Designing a minibinder against a bacterial acetyltransferase

The target is a bacterial GNAT family N-acetyltransferase.

Target sequence: MDYYQLLDWDSGFFGFAVARIIPDKLSFDGLEETLNHMQQVNISLAYWASSPDDAESQEAASSCGGVLVDRKVTYVIDEEGMRTGTLSSESSAVVEEYSELQPNTELVNLAIQAGIYSRFKTDPRIPAERFFELYTLWIQNSVTMKIADAVLVARNEGKVVGMVTVGRKGERADIGLIAVDGAMRGRNLGYSLVRAAQKWALWKGFTAAQVVTQEENVSACRLYEKCGYRNDKIENIYHFWL

Starting binder: EDEDEEFLEEFKRTIERFKRKLARGEKLTEEEKQQFRRMMREFRERFGGDDEDGSKMWDLVMEFLKLLSQ

All structures and effects on binding described here are computed, and none has been tested by experiment.

Q: What do the mutations Met62Glu/Leu65Gly do in the binder's third helix?

A: The variant performs about the same in silico, so the starting design remains the parent, the one on which variants are built. Met62 rests against target Lys146, and Leu65 against target Thr144. Their replacements only graze Lys146, while binder Val61 comes to lie against it, perhaps compensating.

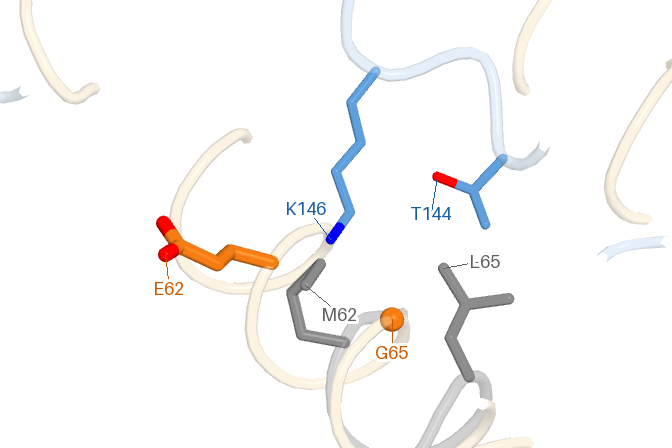
Met62Glu/Leu65Gly near target Thr144 and Lys146, with old side chains gray, new ones orange and target residues blue. The close-ups each come from a single predicted structure, whose polar contacts are dashed; the text goes by what most predictions agree on, which may be fewer bonds.

Q: How does Gln34Met/Phe36Met/Arg37Gln/Arg41Ile fare in the second helix?

A: It underperforms in silico. In the parent, Phe36 touches target Leu101, and both arginines form salt bridges with target Glu97. Losing those charges may matter, but the variant cannot be placed reliably on the target, and no single mutation can be blamed.

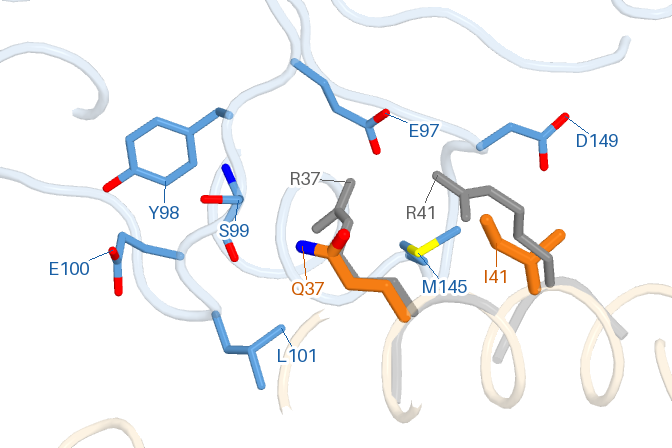
Arg37Gln/Arg41Ile laid onto the parent's pose, near target Glu97, Tyr98 and Met145.

Q: What about Leu65Val/Leu68Pro, near the end of the third helix?

A: The pair is computed to be unfavorable. The parent's leucines meet target Thr144 and Leu101. Valine has less reach and proline tends to break helices, though without a trustworthy model of the complex these remain guesses.

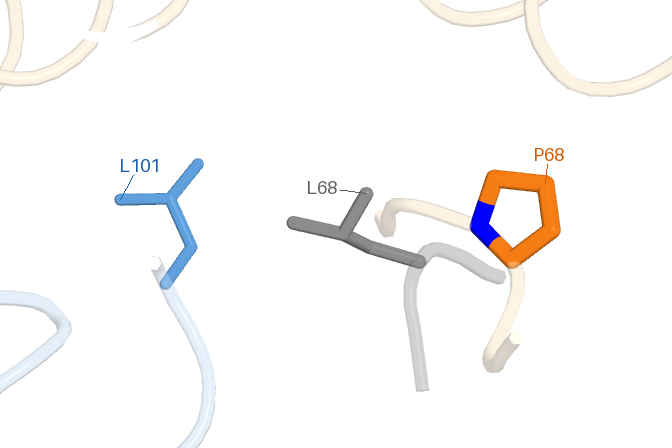
Leu68Pro laid onto the parent's pose, beside target Leu101.

Q: Back in the second helix, what follows from Arg37Pro/Arg44Lys?

A: This variant underperforms in silico, and its placement is uncertain. The parent's Arg37 pairs with target Glu97 and hydrogen-bonds to the backbone of target Tyr98. Proline can do neither and may distort the helix, making it a likelier cause than lysine, which preserves the charge at 44.

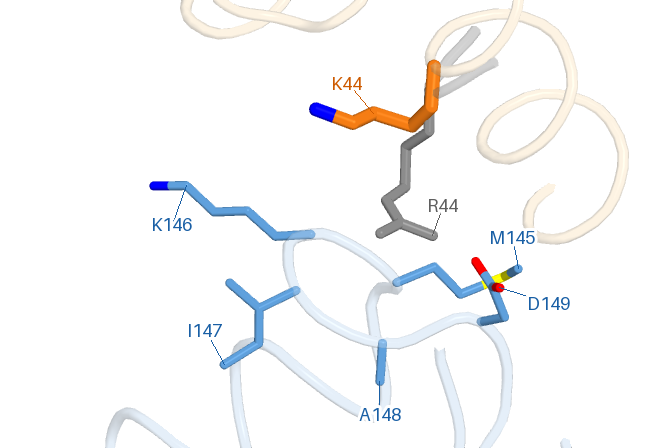
Arg44Lys laid onto the parent's pose, along target Met145 to Asp149.

Q: And Arg44Glu alone?

A: The mutation is computed to be unfavorable. Binder Arg44 hydrogen-bonds to the target backbone at Met145 and Lys146 and forms a salt bridge with target Asp149. No dependable arrangement emerges for the variant, but glutamate cannot donate those bonds and would probably repel the aspartate.

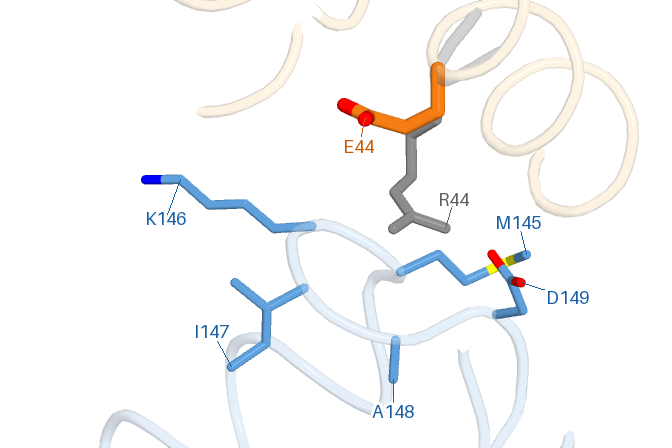
Arg44Glu laid onto the parent's pose, along target Met145 to Asp149.

Q: What happens with Arg41Met/Leu65Lys, spanning the second and third helices?

A: The combination underperforms in silico. Methionine cannot keep Arg41's salt bridge to target Glu97, and lysine puts a charge where Leu65 lies against target Thr144. Either could contribute, and the modeled complex is too uncertain to say more.

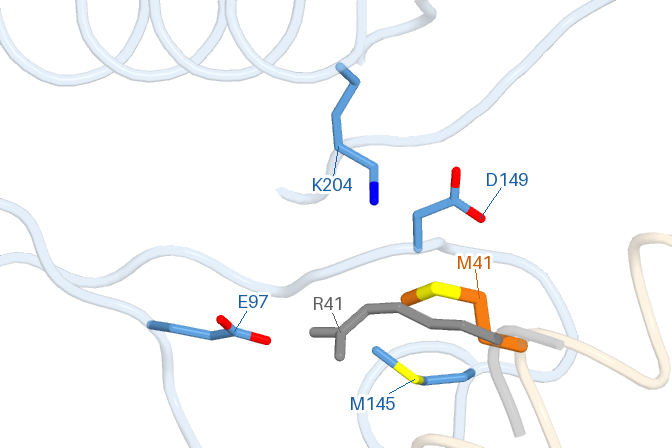
Arg41Met with target Glu97, Met145, Asp149 and Lys204.

Q: How does Met62Asp, in the third helix, compare with the parent?

A: It outperforms the parent by a wide margin in silico and takes its place. Where methionine simply leans on target Lys146, aspartate forms a salt bridge with it. Binder Met40 also gains contact with that lysine, and binder Arg41 bonds to the backbone of target Asp149. Glutamate offered the same charge earlier without a gain, so either the shorter side chain fits better or the accompanying Leu65Gly masked a benefit.

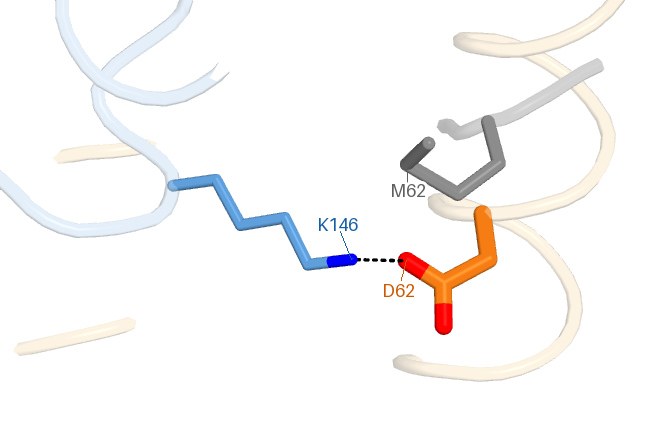
Met62Asp beside target Lys146.

Q: What comes of Ala23Met/Ser69Met, in the first and third helices?

A: The pair is computed to be favorable and is carried forward. Ser69 only brushes target Gln102, whereas the longer methionine lies against both Gln102 and Gln140. Binder position 23 has no lasting target contact before or after. The added packing at 69 is a plausible explanation, although neither mutation is tested alone.

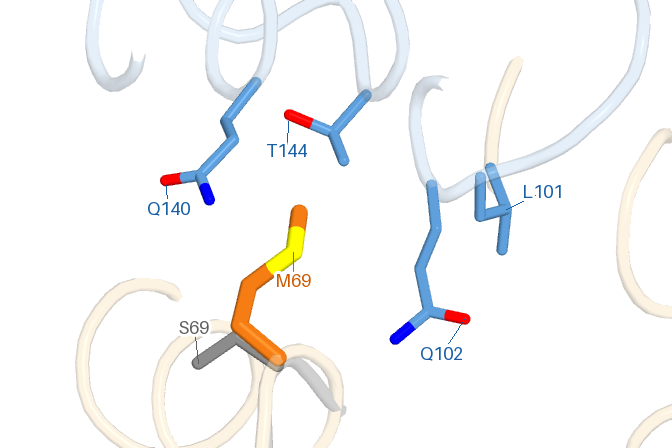
Ser69Met among target Leu101, Gln102, Gln140 and Thr144.

Q: Where does Glu30Lys/Phe36Tyr/Arg44Lys/Leu65Ile, across the second and third helices, leave the design?

A: The variant outperforms in silico and becomes the parent. Replacing Glu30 removes a negative charge near target Glu100, though Lys30 finds no steady partner. Tyr36 keeps the contact with target Leu101 and adds packing and a backbone hydrogen bond at target Thr144. Lys44 packs less than arginine but retains the bridge to target Asp149, and Ile65 touches the same residues as leucine.

Elsewhere, binder Arg37 gains bonds to the target backbone at Glu100 and Val143. Binder Met40 loses target Lys146, while binder Arg41 loses its bond to Asp149 and sits near the like charge of target Lys204. The net gain belongs to the four mutations together.

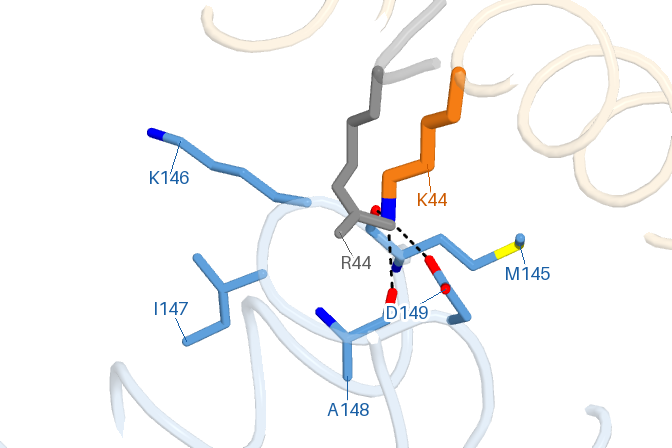
Arg44Lys along target Met145 to Asp149.

Q: What is the effect of Gln34Ala in the second helix?

A: It is computed to be roughly neutral, and the parent stays. Neither side chain holds a steady contact with the target. Binder Arg37 loses its bonds to the target backbone at Tyr98 and Glu100, apparently at little cost.

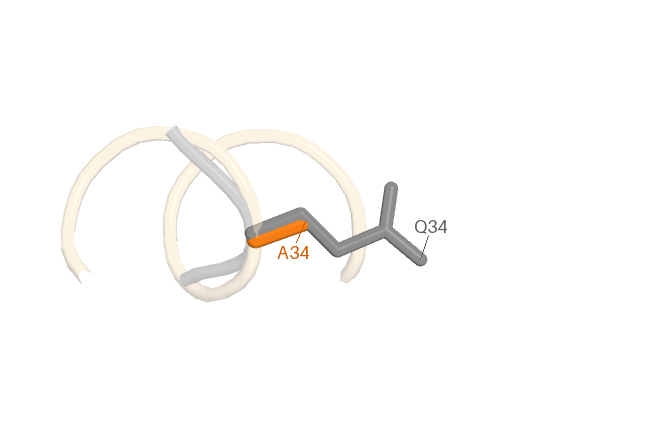
Gln34Ala, with no target residue close enough to draw.

Q: How does the third helix respond to Asp62Lys/Ile65Ala?

A: The variant underperforms badly in silico. Lys62 still touches target Lys146, but a like charge replaces the salt bridge. Ala65 keeps target Thr144 and no longer reaches Lys146, and binder Arg37 loses bonds to the target backbone at Ser99 and Glu100. The charge reversal is a natural suspect given Met62Asp, but lost packing may share the blame.

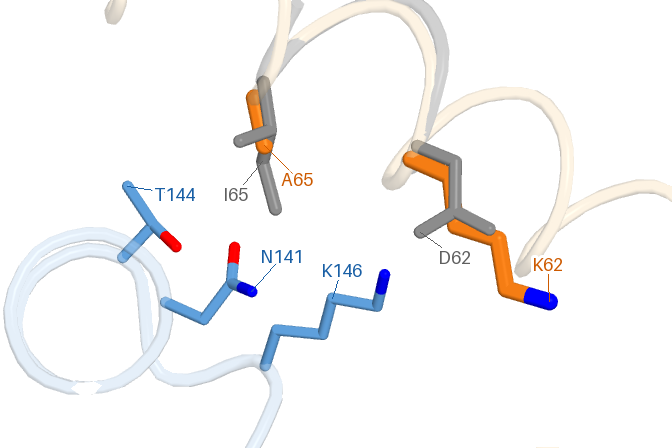
Asp62Lys/Ile65Ala with target Asn141, Thr144 and Lys146.

Q: What about Arg41Tyr/Gly54Ala, in the second and third helices?

A: These mutations are computed to be favorable, and both are kept. Arg41 touches target Met145 but lies near the positive target Lys204. Tyrosine removes that likely repulsion and settles against Met145, Asp149 and Lys204. Binder position 54 stays out of steady contact, though alanine may stabilize the helix. Their contributions cannot be separated.

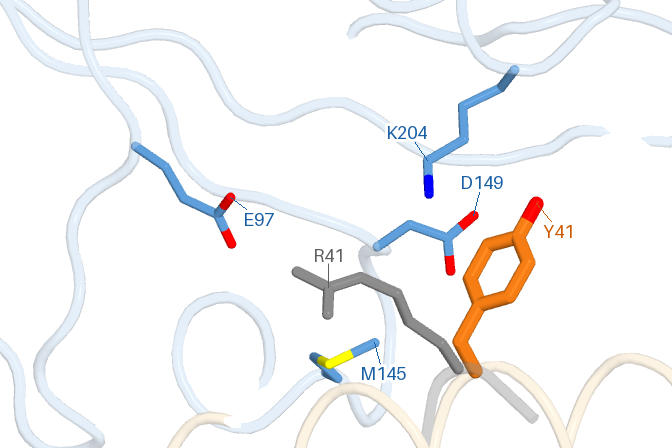
Arg41Tyr with target Glu97, Met145, Asp149 and Lys204.

Q: What does Tyr36Lys do in the second helix?

A: It is computed to be strongly unfavorable. Lysine keeps the hydrogen bond to the backbone of target Thr144 but loses the ring's packing against that residue and target Leu101. Binder Arg37 also gives up much of its backbone bonding. New contacts from binder Leu28 to Leu101 and from Arg37 to target Glu97 evidently do not compensate, suggesting that the ring matters.

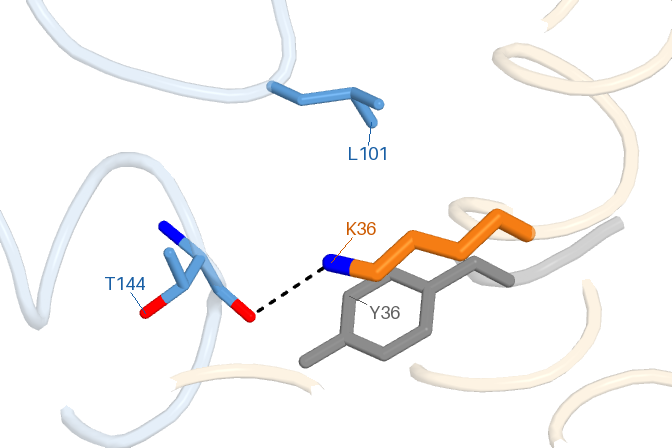
Tyr36Lys beside target Leu101 and Thr144.

Q: And Leu28Ile/Tyr36Phe, in the second helix and the loop before it?

A: This pair underperforms in silico. Phenylalanine preserves the packing against target Leu101 and Thr144 but lacks the hydroxyl that bonds to the Thr144 backbone. Ile28 loses leucine's faint contact with Leu101. Position 36 seems to benefit from both ring and hydroxyl, although the loop mutation may contribute.

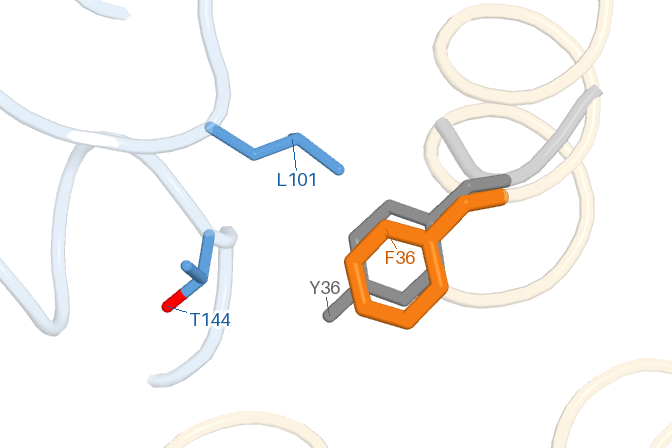
Tyr36Phe beside target Leu101 and Thr144.

Q: How does Lys44Glu fare in the second helix?

A: In silico it underperforms the parent by a large margin. Lys44 bonds to the target backbone at Met145 and Ala148 and pairs with target Asp149. Glutamate loses all of this and sets a negative charge beside the aspartate. As with Arg44Glu, the site appears to prefer a positively charged hydrogen-bond donor.

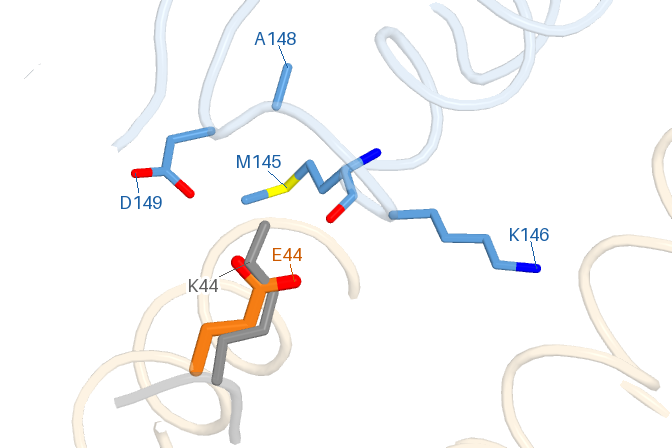
Lys44Glu with target Met145, Lys146, Ala148 and Asp149.

The best design overall carries Ala23Met/Glu30Lys/Phe36Tyr/Arg41Tyr/Arg44Lys/Gly54Ala/Met62Asp/Leu65Ile/Ser69Met. It far outperforms the start in silico, and its interface is predicted with confidence.

Final binder: EDEDEEFLEEFKRTIERFKRKLMRGEKLTKEEKQQYRRMMYEFKERFGGDDEDASKMWDLVDEFIKLLMQ

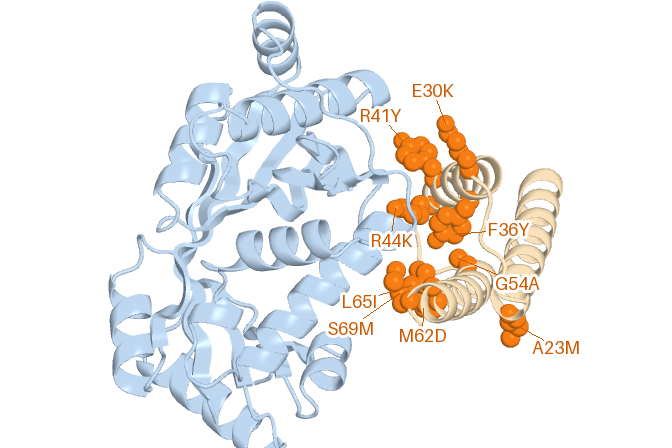
The final complex, with the target pale blue, the binder pale orange and side chains that differ from the start as orange spheres.

The predictions favor a binder whose second and third helices match the charges on the target's loops: aspartate at 62 for target Lys146, lysine or arginine at 44 for target Asp149, and lysine at 33 for target Glu100. Arginine at 37 supplies hydrogen bonds to the target backbone. Tyrosine suits 36, against target Leu101 and Thr144, and appears to suit 41, beside target Met145 and Lys204.

Around these, the modeled interface uses large nonpolar binder side chains: Met40 on target Met145, Trp58 and Ile65 on target Lys146, Leu68 on target Leu101, and Met69 on target Gln102 and Gln140. The predictions disfavor glutamate at 44 and lysine at 36. Judging from combined mutations only, they also argue against a positive charge at 62 and proline in the contacting helices.